# Shaping a Nanobody Interface with Tubulin-Specific Chaperone A

The starting design is a nanobody (VHH) modelled against a helical face of tubulin-specific chaperone A from Trebouxiaceae.

Target sequence: MADQEIRQVKIKTGSVRRLAKELALYEKEREAEQAKVDRLKADGAEIHDLKHAENVLAEASMMIPDTRQRLQAALGDLKYLVAEVEDNPDVIASEEFAAAKAIIAEMEPLFQ

Starting nanobody: EVQLVESGGGLVQAGGSLRLSCVASGITEDMFLMAWYRQPPGNERDWVATIMAGRITYADSVKGRFTVSRDNAKNTLYLQMNSLEPEDTATYYCWDLMHDIWGQGTLVTVSS

In silico complex, binder last:
Amino acid sequence: MADQEIRQVKIKTGSVRRLAKELALYEKEREAEQAKVDRLKADGAEIHDLKHAENVLAEASMMIPDTRQRLQAALGDLKYLVAEVEDNPDVIASEEFAAAKAIIAEMEPLFQ
Amino acid sequence: EVQLVESGGGLVQAGGSLRLSCVASGITEDMFLMAWYRQPPGNERDWVATIMAGRITYADSVKGRFTVSRDNAKNTLYLQMNSLEPEDTATYYCWDLMHDIWGQGTLVTVSS
């Protein structure tokens, strides 16, 4: 049924978008924490401050591979769904299908 | 409240250049997850380019001709468009994926 297929396309598109946001946040945090660690080293900071900053950097760095893998899986799931429904005229005419195609095009370069 | 305002569109001859601006207001963090989309007359909105933290990706149709840059001090995202073709005629939108907010769009017309 087209309404159910359109709803599933919207849900899976949302999952890809949510995971892309999470990945971007972790990457931004890692960049900021790397800069902080670099400054503390350059300034000769006390060992406790440097260790704390290095722990935060390590945590942010560890989250990126897991989030990236989840995004890749969600993208694959959306691509599979899009392929399953692409012969239904009511679905392919929908704004939800267009948004799914767009987010697929946007996210695929991250995994090539 | 977060708002995005695009500017810099206009009429240009094929082979010409334009620089689009997207100014964000109400944002206190860096513009680190943003995209450019375009909507040709009578067509769907197409992905153009995305900035995700420190990484920039481009659609194949614009790669090598378009360049994204960012000035965080001005909360501004730029799209430099060179070697414009009539097929680049569209309304160009910026999208803040983090807040799910679109700008109003700026029209670019490329004449042959």

Residues are numbered sequentially along each chain, without an antibody numbering scheme. All structures and effects on binding are computed rather than measured, each outcome reflecting how a model judges the predicted interface.

In the nanobody's CDR1 loop, F32 and L33 cover target K21, A24, L25 and K28. In CDR2, M52 lies among target A20, L23, A24 and L110, while CDR3 residues W95, L97 and M98 meet target R17, K21 and L25. The framework also takes part, with Y37 and W47 resting along the target helix from A102 to P109. This nanobody is the first working design, and each trial modifies the best version found so far.

## Trial 1: T57V

Binder T57, in CDR2, rests on target P109. Introduce T57V and the prediction is a decline in binding, so threonine stays. Valine keeps P109 and reaches target L110, while binder L97 loses contact with target R17. These changes do not clearly explain the decline.

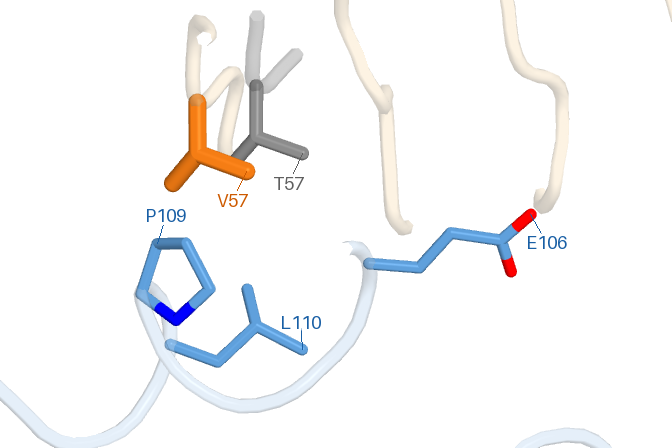
T57V beside target E106, P109 and L110, with the old side chain gray, the new one orange and target residues blue. Each close-up shows one of several predicted models, with close polar atoms joined by dashes; some don't hold up in repeat predictions, and the text doesn't count them.

## Trial 2: G54S

The replacement G54S adds a side chain where CDR2 only grazes target E31. The computed verdict is neutral for binding, and glycine stays. Serine hydrogen-bonds to E31 through both backbone and side chain, while binder L97 again leaves target R17. New hydrogen bonds need not bring a net gain, perhaps because they replace bonds to water.

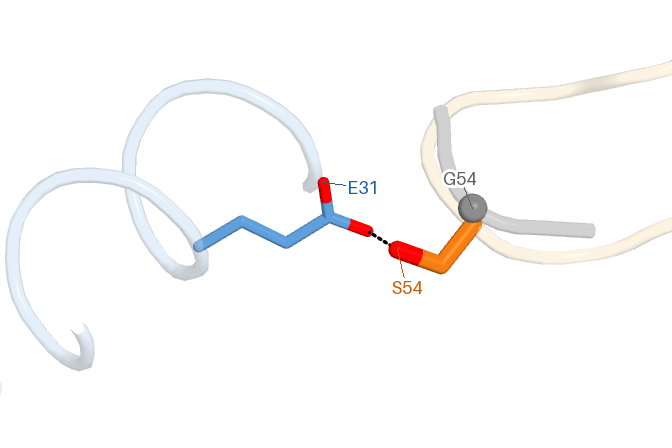
G54S beside target E31.

## Trial 3: L33H/T57I/W95N

Binder L33 lies against target K21 and A24, T57 against target P109, and W95 against target R17. With L33H/T57I/W95N in place, predicted binding is far weaker than for the working design, which is kept. The variant cannot be placed reliably. Making two hydrophobic side chains polar may undermine packing, but the individual effects cannot be separated.

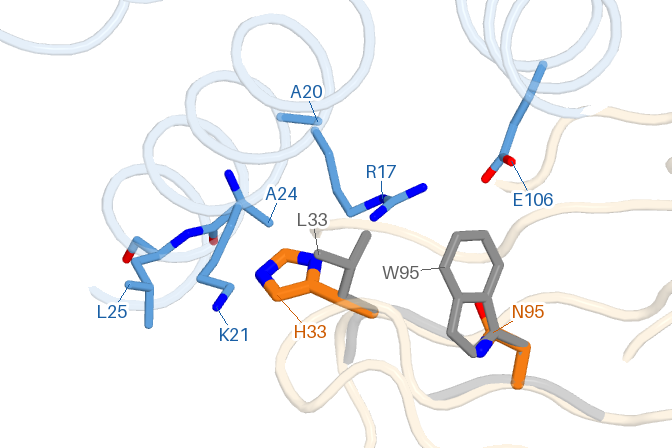
L33H and W95N laid onto the earlier pose, near target R17, K21, A24 and E106.

## Trial 4: A53V

Binder A53, in CDR2, touches target E27. Introduce A53V and predicted binding improves, making this the working design. Valine retains E27 and extends to target A24 and E31, so its branched side chain probably fills space that alanine leaves open along the helix. In CDR1, D30 also gains a salt bridge with target K28.

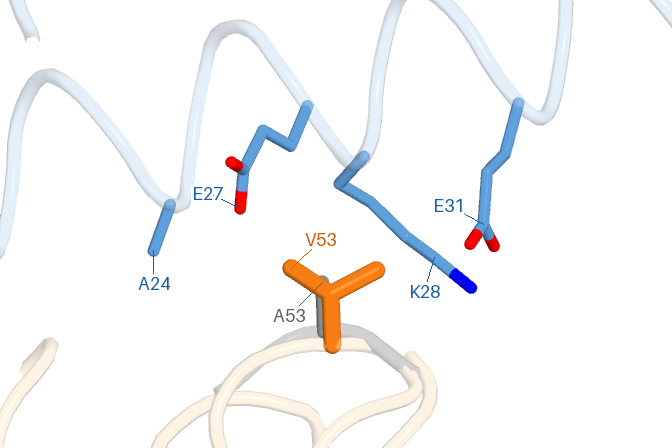
A53V among target A24, E27, K28 and E31.

## Trial 5: D30V

The replacement D30V puts a hydrocarbon side chain where binder D30 pairs with target K28. The computed verdict is strongly destabilizing for binding, and aspartate stays. No dependable binding arrangement emerges. Valine offers the lysine neither a charge nor a hydrogen-bond partner, which may account for the loss.

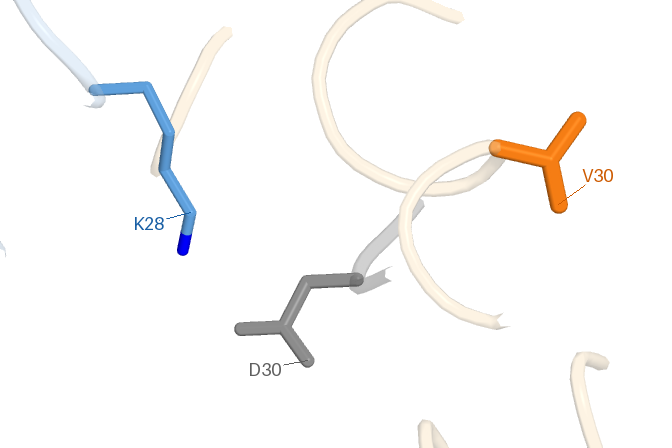
D30V laid onto the earlier pose, beside target K28.

## Trial 6: D30Q/F32Q/G54Y

Binder D30 pairs with target K28, F32 covers target A24, L25 and K28, and G54 has no consistent partner. With D30Q/F32Q/G54Y in place, modelled binding is much weaker, and the set is discarded. The nanobody's position becomes uncertain. The lost charge, the lost CDR1 ring and the added CDR2 bulk are all possible causes.

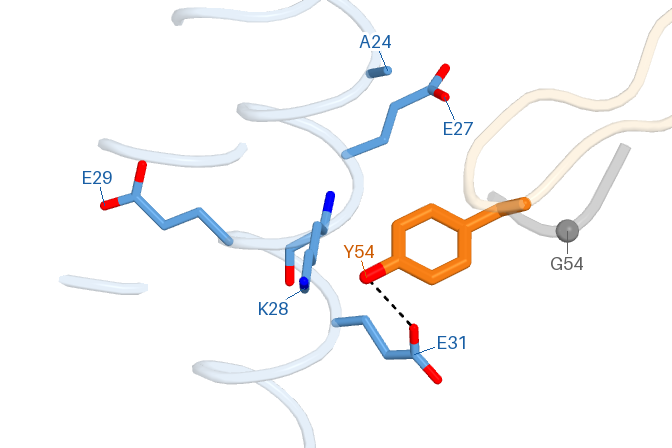
G54Y near target A24, E27, K28, E29 and E31.

## Trial 7: L33F/A35E/L97Y

Binder L33 meets target K21 and A24, A35 brushes target E106, and L97 leans on target R17. Introduce L33F/A35E/L97Y and expected binding falls steeply, leaving the working design unchanged. There is no trustworthy placement to inspect. The rings may crowd the interface, or the new glutamate may repel target E106.

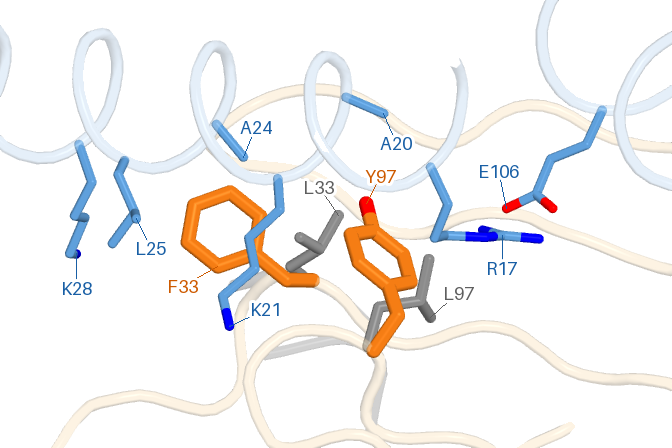
L33F and L97Y laid onto the earlier pose, near target R17, K21, A24 and E106.

## Trial 8: L97E

The replacement L97E puts an acid where the CDR3 leucine lies against target R17. The predicted effect on binding is strongly destabilizing, so leucine stays. Despite their opposite charges, glutamate forms no lasting contact with R17 or any other target residue. The nanobody shifts, with M52 losing target L23 and A24, and V53 also losing A24. Leucine probably supplies a shaped, nonpolar surface for the arginine to lie against, which charge cannot replace.

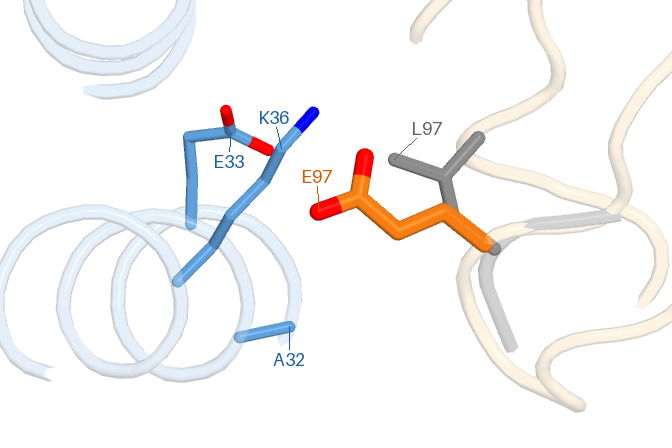
L97E with the old binder laid onto the new pose, near target A32, E33 and K36.

## Trial 9: F32D/M52Y/V53K

Binder F32, M52 and V53 surround target A24 and cover neighbors including L23, L25 and E27. With F32D/M52Y/V53K in place, binding is predicted to be far weaker, and none is adopted. The model finds no convincing orientation. Burying new charges around a small nonpolar residue is plausibly costly, although no single replacement can be blamed.

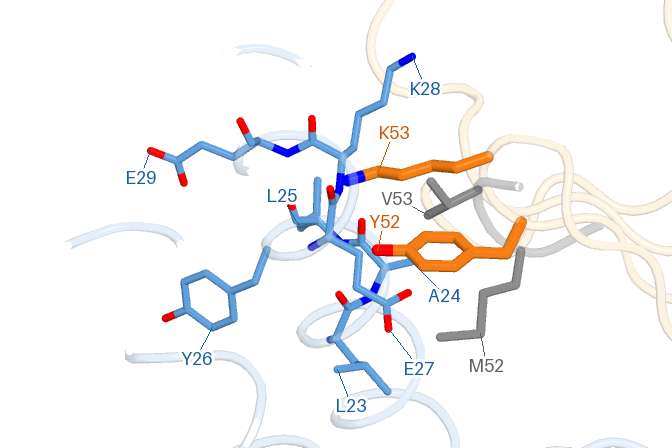
M52Y and V53K laid onto the earlier pose, along target L23 to E29.

## Trial 10: L33F/V53D/L97I

Binder L33 touches target K21 and A24, V53 touches target A24, E27 and E31, and L97 touches target R17. Introduce L33F/V53D/L97I and computed binding drops sharply, so the working design stands. The new contacts are uncertain. Aspartate may be repelled by the target glutamates, and reshaping either leucine could disturb the fit.

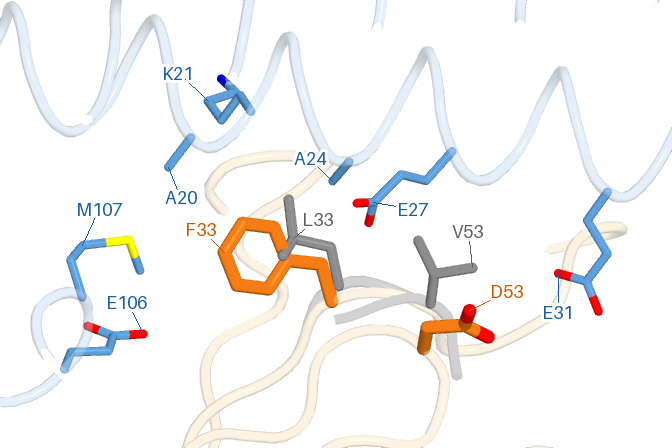
L33F and V53D near target K21, A24, E27 and E31.

## Trial 11: A35R/M52I/T57R

Binder A35 just reaches target E106, M52 occupies the patch around target L23 and L110, and T57 meets target P109. For A35R/M52I/T57R, the computed verdict is severely destabilizing, and the set is dropped. The complex has no well-defined geometry. Long arginines may not fit where small residues sit, and isoleucine branches closer to the backbone than may suit methionine's site.

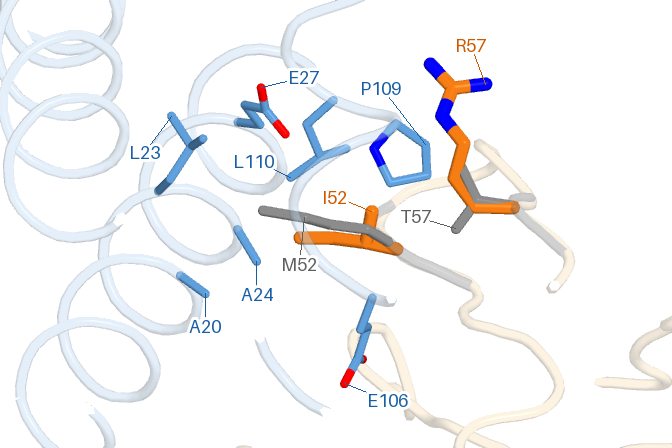
M52I and T57R laid onto the earlier pose, near target L23, A24, P109 and L110.

## Trial 12: D30T/M52Y/W95Y

Binder D30 pairs with target K28, M52 contacts target A20, L23, A24 and L110, and W95 rests on target R17. With D30T/M52Y/W95Y in place, predicted binding is about the same as for the working design, which is retained.

Binder T30 hydrogen-bonds to K28, while Y95 only skims R17. Binder Y52 keeps methionine's partners and hydrogen-bonds to the target backbone at A20 and A24, and binder R55 gains a hydrogen bond to the backbone of L110. Gains and losses may cancel. Tyrosine at position 52 is evidently tolerated in this combination.

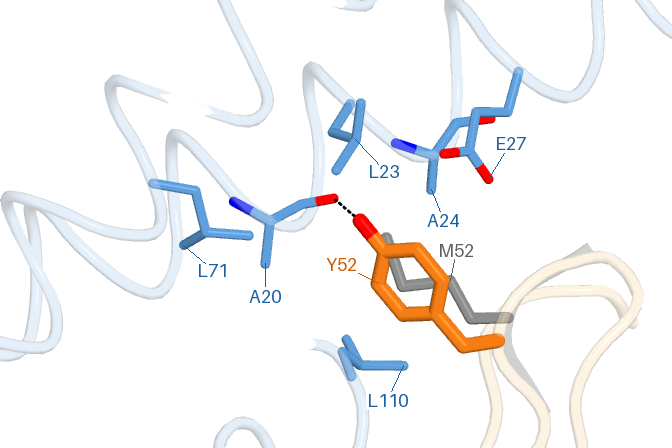
M52Y among target A20, L23, A24 and L110.

## Trial 13: D30E

Binder D30 forms a salt bridge with target K28. Introduce the longer acid, D30E, and there is no real shift in expected binding, so aspartate stays. Glutamate preserves the bridge and also lies against the lysine. The site appears to accept either length when the charge is kept.

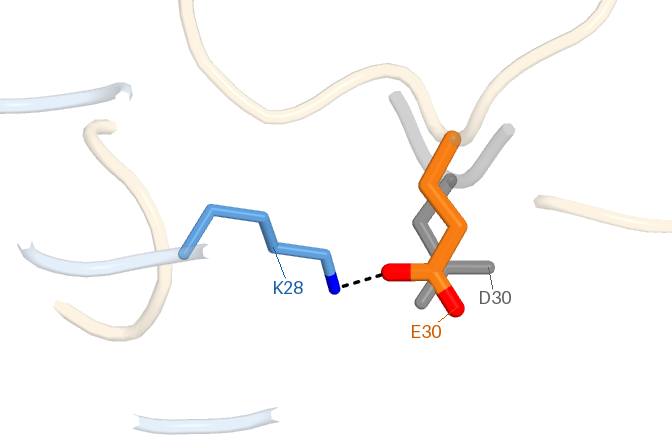
D30E beside target K28.

## Trial 14: L97F

The replacement L97F enlarges the binder side chain that meets target R17. The modelled effect is a large loss of binding, and leucine remains. No reliable placement is found. Since glutamate also fares poorly here, the position seems to need leucine's size and shape as well as its nonpolar character.

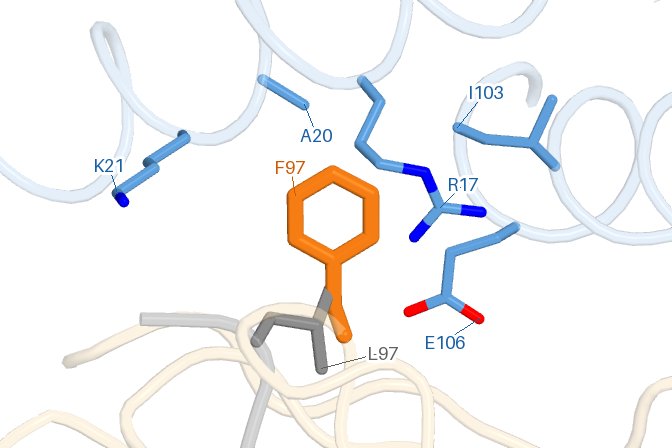
L97F near target R17, A20, K21, I103 and E106.

## Trial 15: D30T

Binder D30, the salt-bridge partner of target K28, now becomes threonine alone. With D30T in place, predicted binding is far weaker, so aspartate is kept. Threonine scarcely reaches K28, and binder M52 loses target L110. The missing charge is a likely cause, which suggests that M52Y, W95Y or both compensate in trial 12.

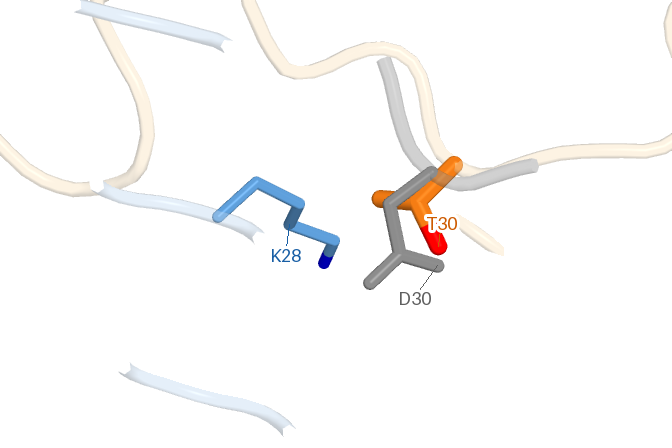
D30T beside target K28.

## Trial 16: M52F

Binder M52 sits among target A20, L23, A24 and L110. Introduce M52F and computed binding improves, giving a new working design. Phenylalanine keeps the same partners, and its broad, rigid ring probably fills this nonpolar patch better than flexible methionine. Elsewhere, binder W95 gains contact with target I103, while binder F32 loses target L25.

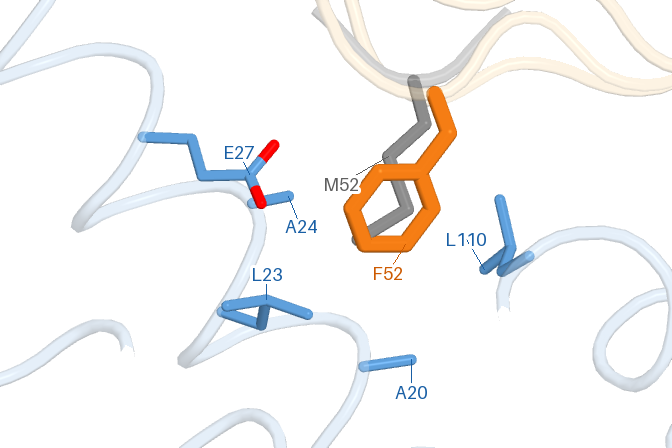
M52F among target A20, L23, A24, E27 and L110.

## Trial 17: G54S/R55T/D100E

Binder G54 and D100 have no consistent target partners, while binder R55 pairs with target E27 but lies near the similarly charged target R68. For G54S/R55T/D100E, the computed verdict is stabilizing for binding, and all three are carried forward.

Serine hydrogen-bonds to target E31, threonine only brushes target L110, and the longer CDR3 acid forms salt bridges with target R17 and K21. Binder F32 regains target L25, F52 reaches target M107, and Y37 hydrogen-bonds to the backbone of target A102. Meanwhile, binder D30 loses its salt bridge and binder T50 leaves target E106.

The new charge pairs and relief of repulsion near R68 may outweigh those losses. G54S alone is neutral in the starting design, and no replacement can take sole credit here.

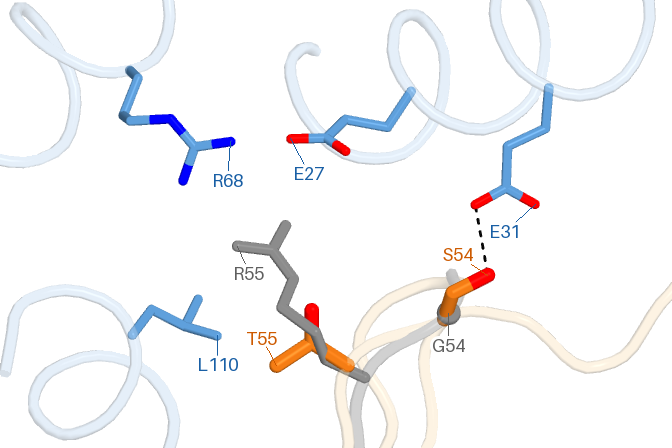
R55T and G54S near target E27, E31, R68 and L110.

## What the target wants from a binder

The best design overall carries M52F/A53V/G54S/R55T/D100E. It is predicted to bind far better than the starting nanobody, and its interface is modelled with confidence.

Final nanobody: EVQLVESGGGLVQAGGSLRLSCVASGITEDMFLMAWYRQPPGNERDWVATIFVSTITYADSVKGRFTVSRDNAKNTLYLQMNSLEPEDTATYYCWDLMHEIWGQGTLVTVSS

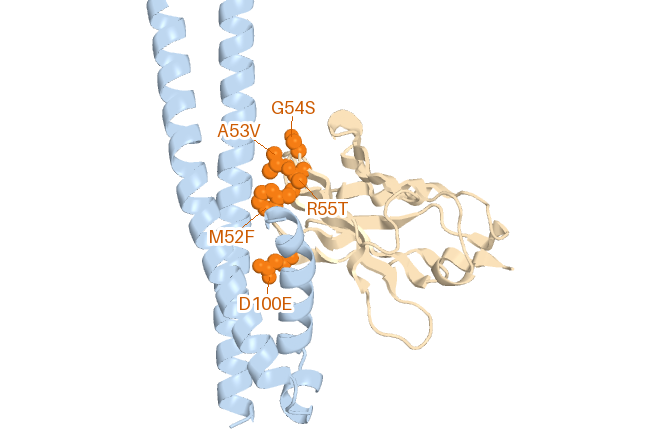
The final complex, with the target pale blue, the binder pale orange and side chains that differ from the start as orange spheres.

The predictions favor a hydrophobic center around target A24, with phenylalanine at binder position 52 and valine at 53. Binder F32 and L33 complete this patch, although they are only ever replaced in combinations. Binder L97 fits against target R17 and I103, M98 covers target K21 and L25, and Y37, W47, T57 and W95 line the target helix bearing E106 and P109.

Around that center, the predictions favor complementary polar groups. Binder position 30 prefers an acid near target K28, even though the final D30 touches that lysine without a salt bridge. Serine at 54, threonine at 55 and glutamate at 100 are favored as a set, with the glutamate facing target R17 and K21.

The predictions argue against glutamate or phenylalanine at binder position 97, valine at 57, and valine or threonine alone at 30. Charges at 32, 35 or 53 also look unfavorable, though that evidence comes only from combined replacements.